# Side-chain substitutions in a nanobody designed against CheW

The target was the bacterial chemotaxis protein CheW, which couples chemoreceptors to the kinase CheA.

Target sequence: MSVKERLNNDLLEDEYEEDEDTQEDKFLTFVLNREEYGIEIRHVTEIIGIQNITEVPDMPHYIKGVINLRGKVIPVMDVRLRFGVAERDYDDRTCIIVINIEEQSVGMIVDRVSEVLDIPKSEVAPPPKVKKGESSRFIKGMGKVGERVKILLNEYQLLFDFNKGED

Starting nanobody (VHH) sequence: QVQLQESGGGLVQPGGSLRLSCAASGFTSDTAAMSWVRQAPGEGREWVSFISLKSGRTYYADSVKGRFTIARDNVKNTLYLLMDSLKSDDTAVYYCAKQTGLIPPLSKVYWGQGTQVTVSS

Predicted starting complex, target first:
Amino acid sequence: MSVKERLNNDLLEDEYEEDEDTQEDKFLTFVLNREEYGIEIRHVTEIIGIQNITEVPDMPHYIKGVINLRGKVIPVMDVRLRFGVAERDYDDRTCIIVINIEEQSVGMIVDRVSEVLDIPKSEVAPPPKVKKGESSRFIKGMGKVGERVKILLNEYQLLFDFNKGED
Amino acid sequence: QVQLQESGGGLVQPGGSLRLSCAASGFTSDTAAMSWVRQAPGEGREWVSFISLKSGRTYYADSVKGRFTIARDNVKNTLYLLMDSLKSDDTAVYYCAKQTGLIPPLSKVYWGQGTQVTVSS
């Protein structure tokens, strides 16, 4: 069973068995540029492999275009580009994490996905004091998992925050 | 023409409260959401809160969750931000925004002129 298939099965089980409060401390972890990140799983609907992306004119550079997911047209965001990190060629480990907020689905392109982890609030430290980088404004905390630290993101801020400048 | 005018900012002590208002005027038939966004000195803009006009659901940045409440008065066409337990980190110019879509990069956004909030001990 591939990592994507296992993680999708975990998402289905969580959806059927747990309420929203229990999902608040659960994170889907993934990798960008050798760093490990996490987002709250409660908005994640599925994880898919990279697909053909139809480019759409007049979008911010980090919106790569749209995909067709079972007849539904979904915009996809390259999270490296959202962070101002150099783009890389996609490969067979590249994933699209599909999230749904306010009945709108958006795909997040990441280098690869890892696992679903429980990270209770007591194990989350405040973000680093440096708030000047493009990615730092999306960090809600640093999740301690054993001896390792995961960079926890605010998915609402990824979607709802405005670009520096007029829009 | 859409116009947004914020008010209610000022100087307040840590732990204090303020209510910001945003009076909206002009044509609004394509508005999907309204937001509060703040900009601290020397920093970029930071999304604070969002209300969907379709669902009425509210969303908050983690830095303000539990302390701030976004609310809308549909009759007066006014957006509010109720700010409690204010901290020095909340010092910023606060902007009201209207947007044609729920995801700002994919939508047209209309901005107000901002209101200053200063939290100092």
């Amino acid at each position: 069973m591939s990592v994507k298939e296992r993680l999708n099965n975990d998402l289905l089980e969580d959806e059927y068995e747990e309420d929203e409060d229990t999902q608040e401390d659960k994170f889907l972890t993934f990798v960008l540029n050798r760093e490990e990140y996490g987002i709250e799983i409660r908005h994640v609907t599925e994880i898919i492999g990279i697909q053909n992306i139809t480019e759409v004119p007049d979008m911010p550079h980090y919106i790569k275009g749209v995909i067709n997911l079972r007849g539904k047209v979904i915009p996809v965001m390259d999270v490296r580009l959202r962070f101002g990190v150099a783009e890389r060629d996609y490969d067979d480990r590249t994933c699209i994490i599909v999230i749904n907020i306010e009945e709108q689905s958006v795909g997040m392109i990441v280098d690869r996905v890892s696992e679903v982890l429980d990270i209770p609030k007591s194990e989350v430290a405040p973000p680093p004091k440096v708030k000047k980088g493009e990615s730092s404004r999306f960090i809600k905390g640093m999740g301690k998992v054993g001896e390792r630290v995961k960079i926890l993101l605010n998915e609402y801020q990824l979607l709802f925050d405005f670009n520096k400048g007029e829009d | 023409q859409v116009q947004l005018q914020e008010s209610g900012g000022g100087l307040v002590q840590p732990g204090g409260s303020l209510r910001l208002s945003c009076a909206a005027s002009g044509f609004t038939s394509d508005t999907a959401a309204m937001s509060w966004v703040r900009q601290a000195p020397g920093e970029g803009r930071e999304w604070v809160s969002f209300i969907s006009l379709k669902s009425g659901r509210t969303y908050y940045a983690d830095s303000v969750k539990g302390r701030f409440t976004i609310a809308r008065d549909n009759v007066k066409n006014t957006l509010y931000l109720l700010m409690d337990s204010l901290k020095s980190d909340d010092t910023a110019v606060y902007y009201c925004a209207k947007q044609t879509g729920l995801i700002p990069p994919l939508s047209k956004v209309y901005w107000g002129q901002g209101t200053q909030v200063t939290v100092s001990s």

The site on CheW combined an aromatic loop carrying Phe160 and Phe162, a polar turn around Glu102, and a hydrophobic surface including Met59, Ile63 and Pro75. In the starting design, the nanobody's framework and CDR3 surrounded Phe162, CDR2 met Glu102, and CDR3 also covered the hydrophobic surface. Residues are numbered sequentially, without an antibody numbering scheme.

All structures and effects on binding were computed predictions, and none was measured. Each variant was made from and compared with the best design so far, called the current lead.

## CDR3 and CDR1

Q99R, near the base of CDR3, was predicted to be very harmful. Binder Gln99 had rested against target Phe162, whereas the arginine variant could not be placed reliably on CheW. A longer, positively charged side chain may have fitted poorly among the largely nonpolar groups around that ring. The starting design remained the current lead.

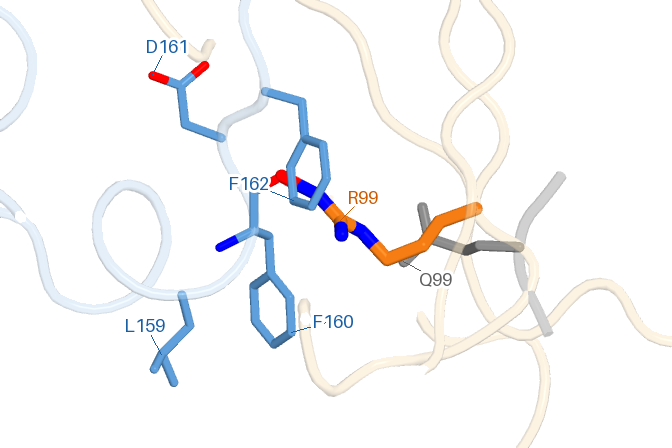
Q99R is shown with the old side chain in gray, the new one in orange, and target Leu159, Phe160, Asp161 and Phe162 in blue. The close-ups each come from a single predicted structure, whose polar contacts are dashed; only those that persist from model to model count as bonds in the text.

The CDR3 variant I103G was expected to be a much weaker binder and was dropped. Binder Ile103 had only grazed target Gln104, Val106 and Leu159, yet with glycine no dependable complex emerged. Removing the side chain probably left this partly hydrophobic surface uncovered and may also have loosened the loop.

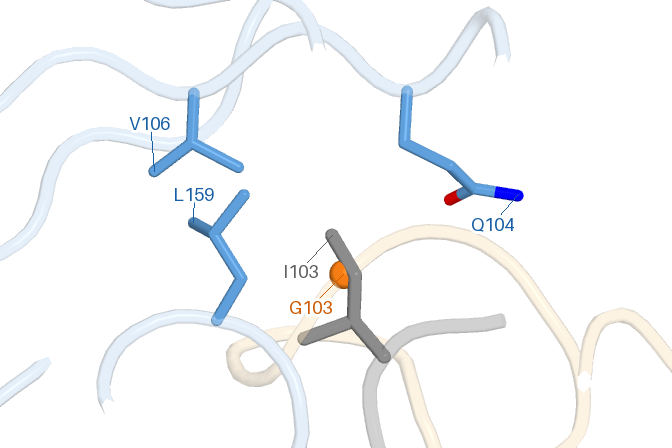
I103G is shown with target Gln104, Val106 and Leu159.

In CDR1, T31D was predicted to be harmful and was not kept. Neither threonine nor aspartate made lasting contact with CheW, although binder Ile103 gained packing against target Val106. The contacts did not explain the decline.

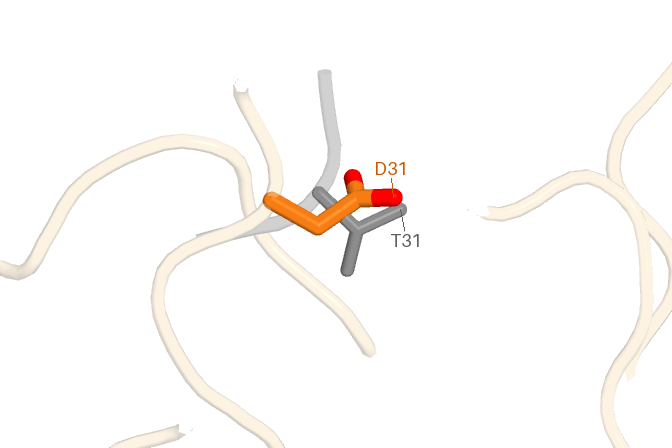
T31D is shown with no target residue close enough to draw.

I103L was predicted to be strongly harmful, leaving the current lead unchanged. The light contact of binder Ile103 with target Gln104, Val106 and Leu159 gave way to an uncertain binding arrangement. Leucine has the same size as isoleucine but branches farther from the backbone, so hydrophobicity alone appeared insufficient at this CDR3 position.

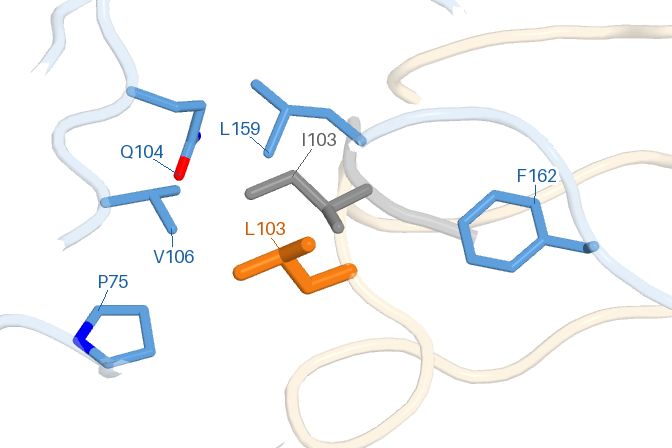
I103L is shown among target Pro75, Gln104, Val106, Leu159 and Phe162.

With I103W, the nanobody was expected to be a stronger binder. Where isoleucine had only brushed the surface, binder Trp103 packed against target Ile101, Gln104, Val106, Leu159 and Phe160. The broad indole ring plausibly filled space that glycine, leucine and isoleucine could not.

Elsewhere, binder Arg45 gained a backbone hydrogen bond to target Asn163. Binder Trp47 left target Asp161 and moved its backbone hydrogen bond to Gln157, while binder Tyr59 lost its packing with target Phe160. This variant became the current lead, carrying Trp103 forward.

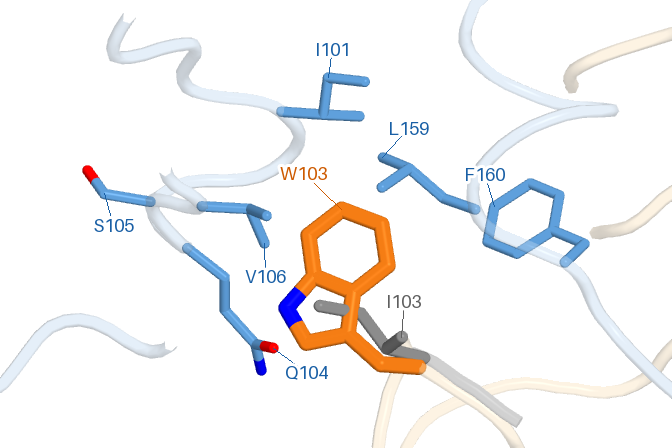
I103W is shown with target Ile101, Gln104, Val106, Leu159 and Phe160.

## CDR3 along the aromatic loop and hydrophobic surface

P104I was predicted to be harmful and was set aside. Like the proline it replaced, binder Ile104 lay against target Phe160 and Phe162. However, binder Trp47 lost its hydrogen bond to target Gln157 and its contact with Phe162, and binder Trp103 exchanged target Gln104 for Ile63. Proline restricts the backbone, so its value may have lain partly in shaping CDR3.

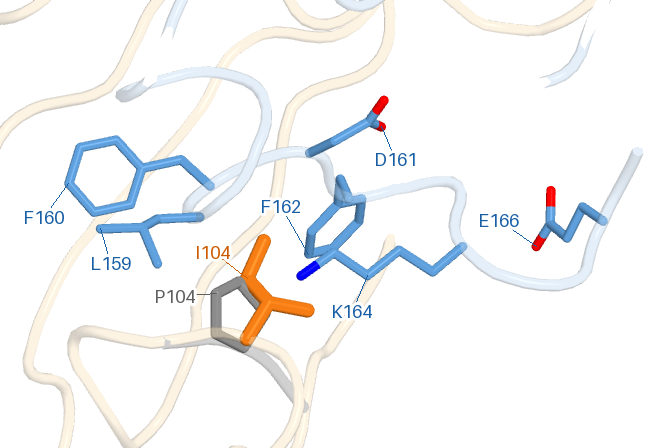
P104I is shown beside target Leu159, Phe160, Asp161 and Phe162.

The L106A variant was expected to be a weaker binder. Binder Leu106 had covered target Met59, Ile63 and Pro75, but alanine held no lasting contact and the nanobody shifted on CheW. New contacts, including binder Pro105 with target Met59, came alongside losses such as binder Gln99 with target Phe162. A methyl group was probably too short to reach the hydrophobic surface, and leucine was retained.

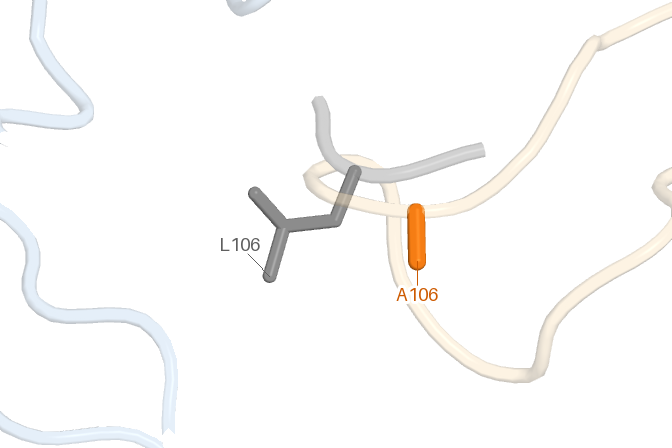
L106A is shown with the old binder laid onto the new pose and no target residue near enough to draw.

S107G was predicted to be very harmful and was discarded. Binder Ser107 had no persistent partner on CheW, yet the glycine variant lacked a reliable placement. Direct contacts offered no explanation, though extra backbone freedom could have unsettled the neighbouring CDR3 residues.

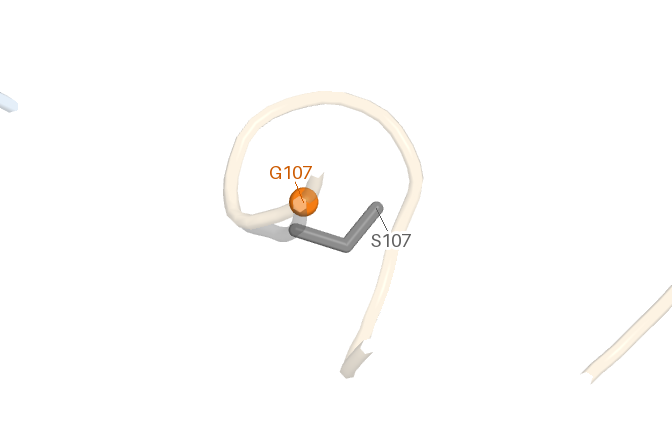
S107G is shown without target residues, as none lay close enough.

P104V was expected to give a weaker binder, so proline stayed. Binder Val104 kept the contact with target Phe162 but lost that with Phe160. Among other rearrangements, binder Trp47 again lost its hydrogen bond to target Gln157 and its packing with Phe162. The similar results for valine and isoleucine suggested that a branched hydrophobic side chain could not reproduce proline's geometry.

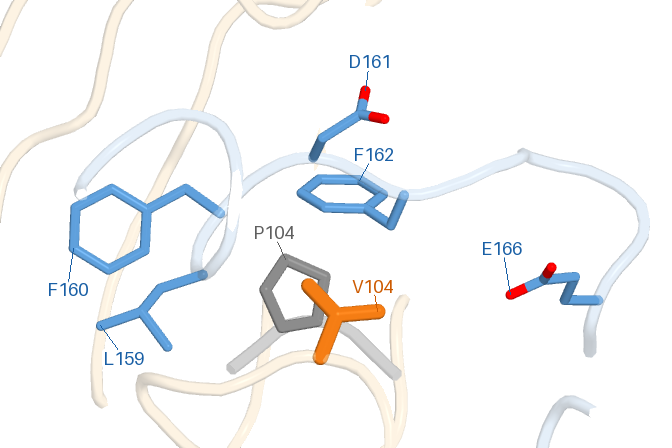
P104V is shown with target Leu159, Phe160, Asp161 and Phe162.

## CDR2 at the polar turn and the flank of CDR3

In CDR2, S52T was predicted to be highly harmful and was not adopted. Binder Ser52 had sat against target Glu102 and hydrogen-bonded to it, while threonine yielded no trustworthy complex. Threonine retains the hydroxyl, so its added methyl group may have crowded the site or turned that hydroxyl away from the carboxylate.

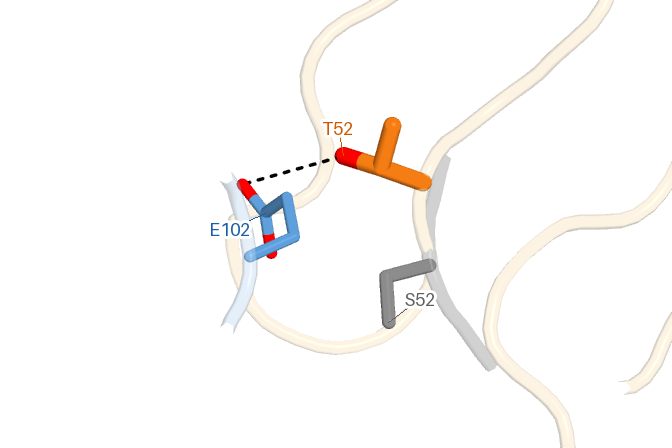
S52T is shown next to target Glu102.

The CDR3 variant L106Q was expected to be a far weaker binder and was rejected. Glutamine kept none of leucine's packing with target Met59, Ile63 and Pro75. The nanobody moved, bringing its Pro105 onto target Met59 but separating its Val37 from target Phe162 and its Trp47 from target Phe160. Together with L106A, this suggested that the position needed both reach and nonpolar character, since an amide is costly to bury without hydrogen-bond partners.

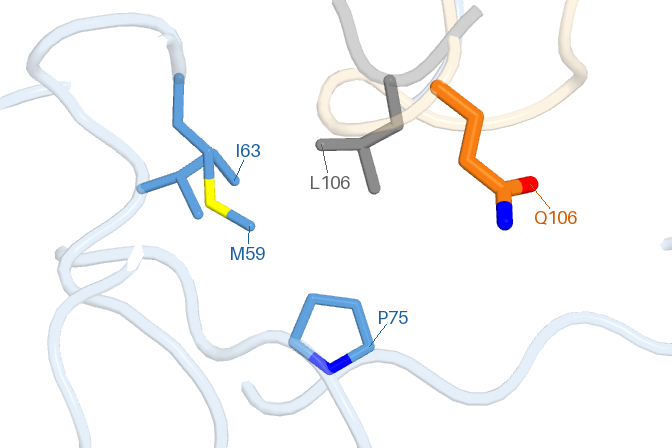
L106Q is shown with target Met59, Ile63 and Pro75.

Y59W, in CDR2, was predicted to be very harmful. Binder Tyr59 had packed against target Ile101, Glu102 and Tyr156 and formed a hydrogen bond to Glu102. With tryptophan, the binding arrangement was uncertain. The larger ring may not have fitted, or may have presented its hydrogen-bond donor at an unsuitable angle. Tyrosine was kept.

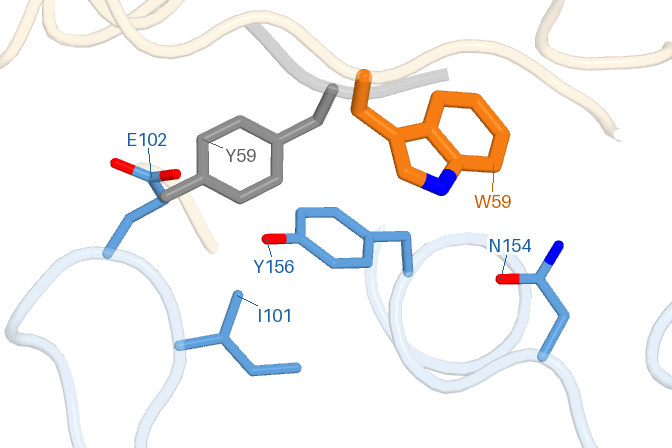
Y59W is shown among target Ile101, Glu102, Asn154 and Tyr156.

A weaker binder was expected from K108Y in CDR3, and the current lead stood. Neither lysine nor tyrosine engaged CheW consistently. Contacts elsewhere changed in both directions: target Ile63, for example, gained binder Trp103 but lost binder Leu106. These indirect changes gave no clear reason for the result.

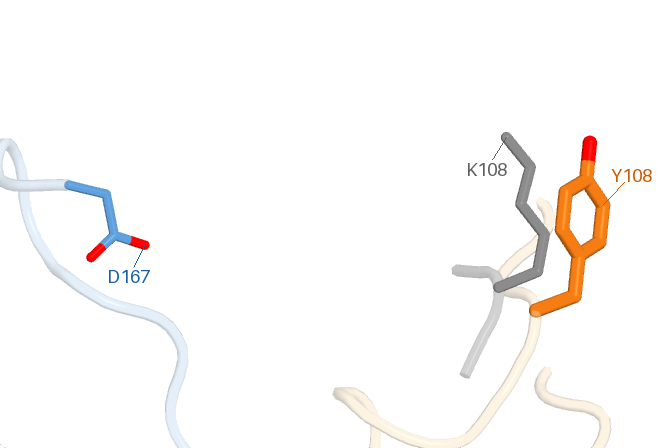
K108Y is shown with target Asp167.

Y59I was predicted to be strongly harmful and was not carried forward. Isoleucine removed the ring that had met target Ile101 and Tyr156, along with the hydroxyl available to Glu102, and no reliable complex was obtained. Taken with Y59W, this implied that the site suited tyrosine's particular combination of a flat ring and a terminal hydroxyl.

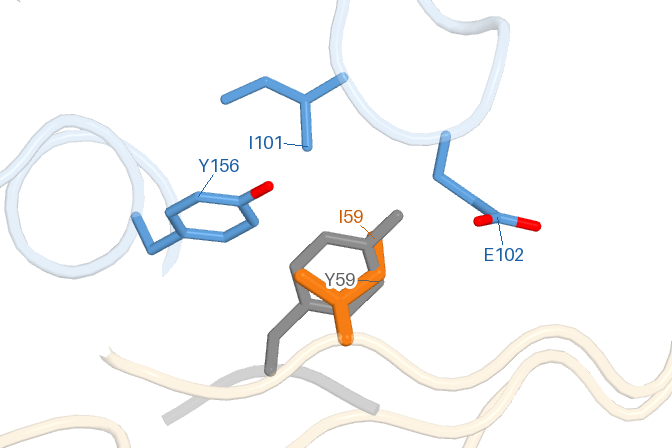
Y59I is shown beside target Ile101, Glu102 and Tyr156.

The CDR2 substitution R57A was expected to produce a much weaker binder. In the current lead, binder Arg57 lay against target Glu102 and formed a salt bridge with it. The alanine variant could not be positioned with confidence, plausibly because it lacked both the reach and the positive charge that complemented this glutamate. Arginine was retained.

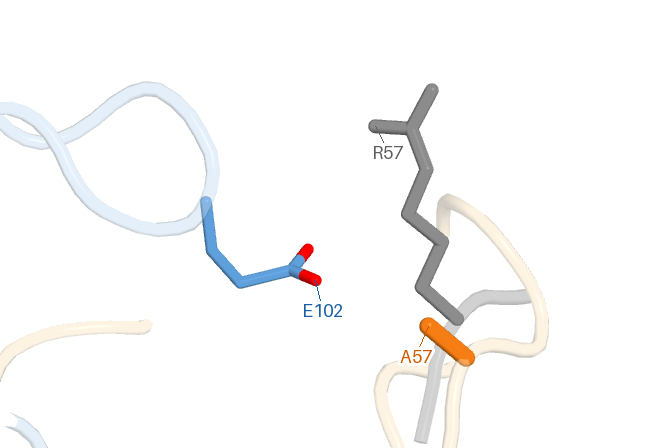
R57A is shown with target Glu102.

## CDR1 beside the polar turn

A32F was predicted to be helpful. Binder Ala32 had made no lasting contact, whereas Phe32 reached target Glu102 and Gln104. Binder Leu102 also gained a backbone hydrogen bond to target Gln104 and packing with Phe160, while binder Trp103 traded target Gln104 for Ile63. Glutamate and glutamine have methylene groups on which a ring can rest, so phenylalanine probably extended the interface without displacing the polar contacts of CDR2. This variant became the current lead.

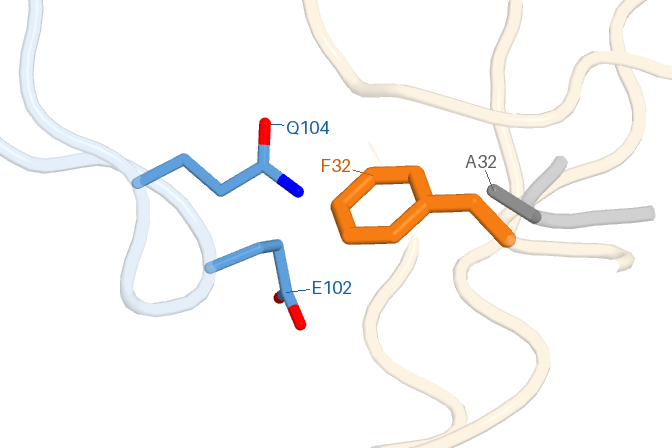
A32F is shown with target Glu102 and Gln104.

## The complete interface

The best design combined I103W and A32F. It was expected to be a much stronger binder than the starting nanobody, although confidence in its modelled interface was only moderate.

Final nanobody sequence: QVQLQESGGGLVQPGGSLRLSCAASGFTSDTFAMSWVRQAPGEGREWVSFISLKSGRTYYADSVKGRFTIARDNVKNTLYLLMDSLKSDDTAVYYCAKQTGLWPPLSKVYWGQGTQVTVSS

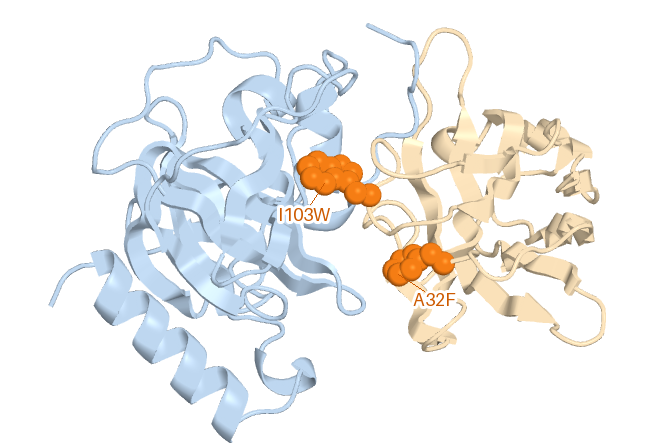
The final complex is shown with CheW in pale blue, the nanobody in pale orange, and the side chains introduced by A32F and I103W as orange spheres.

The predictions favored a binder that enclosed target Phe160 and Phe162 in mostly nonpolar side chains, supplied here by Val37, Trp47, Phe50, Pro104, Val109 and Trp111 alongside the neutral Gln99. On the adjoining hydrophobic surface, they favored a large aromatic residue at binder position 103, where tryptophan ultimately contacted target Ile63, Pro75, Val76, Met77, Val106 and Leu159 and hydrogen-bonded to the Leu159 backbone. Leucine at binder position 106 extended that cover to target Met59.

Around target Glu102, the preferred binder offered small hydroxyl groups from Ser52 and Ser55, a positive charge from Arg57, a hydroxyl-bearing ring from Tyr59, and aromatic packing from Phe32.

The predictions disfavored changing the binder's Ser52, Arg57 or Tyr59, placing arginine at 99 or glycine or leucine at 103, exchanging Pro104 for a branched residue, and making position 106 small or polar. They also disfavored T31D, S107G and K108Y, so a lack of direct contact with CheW did not make a position free to change.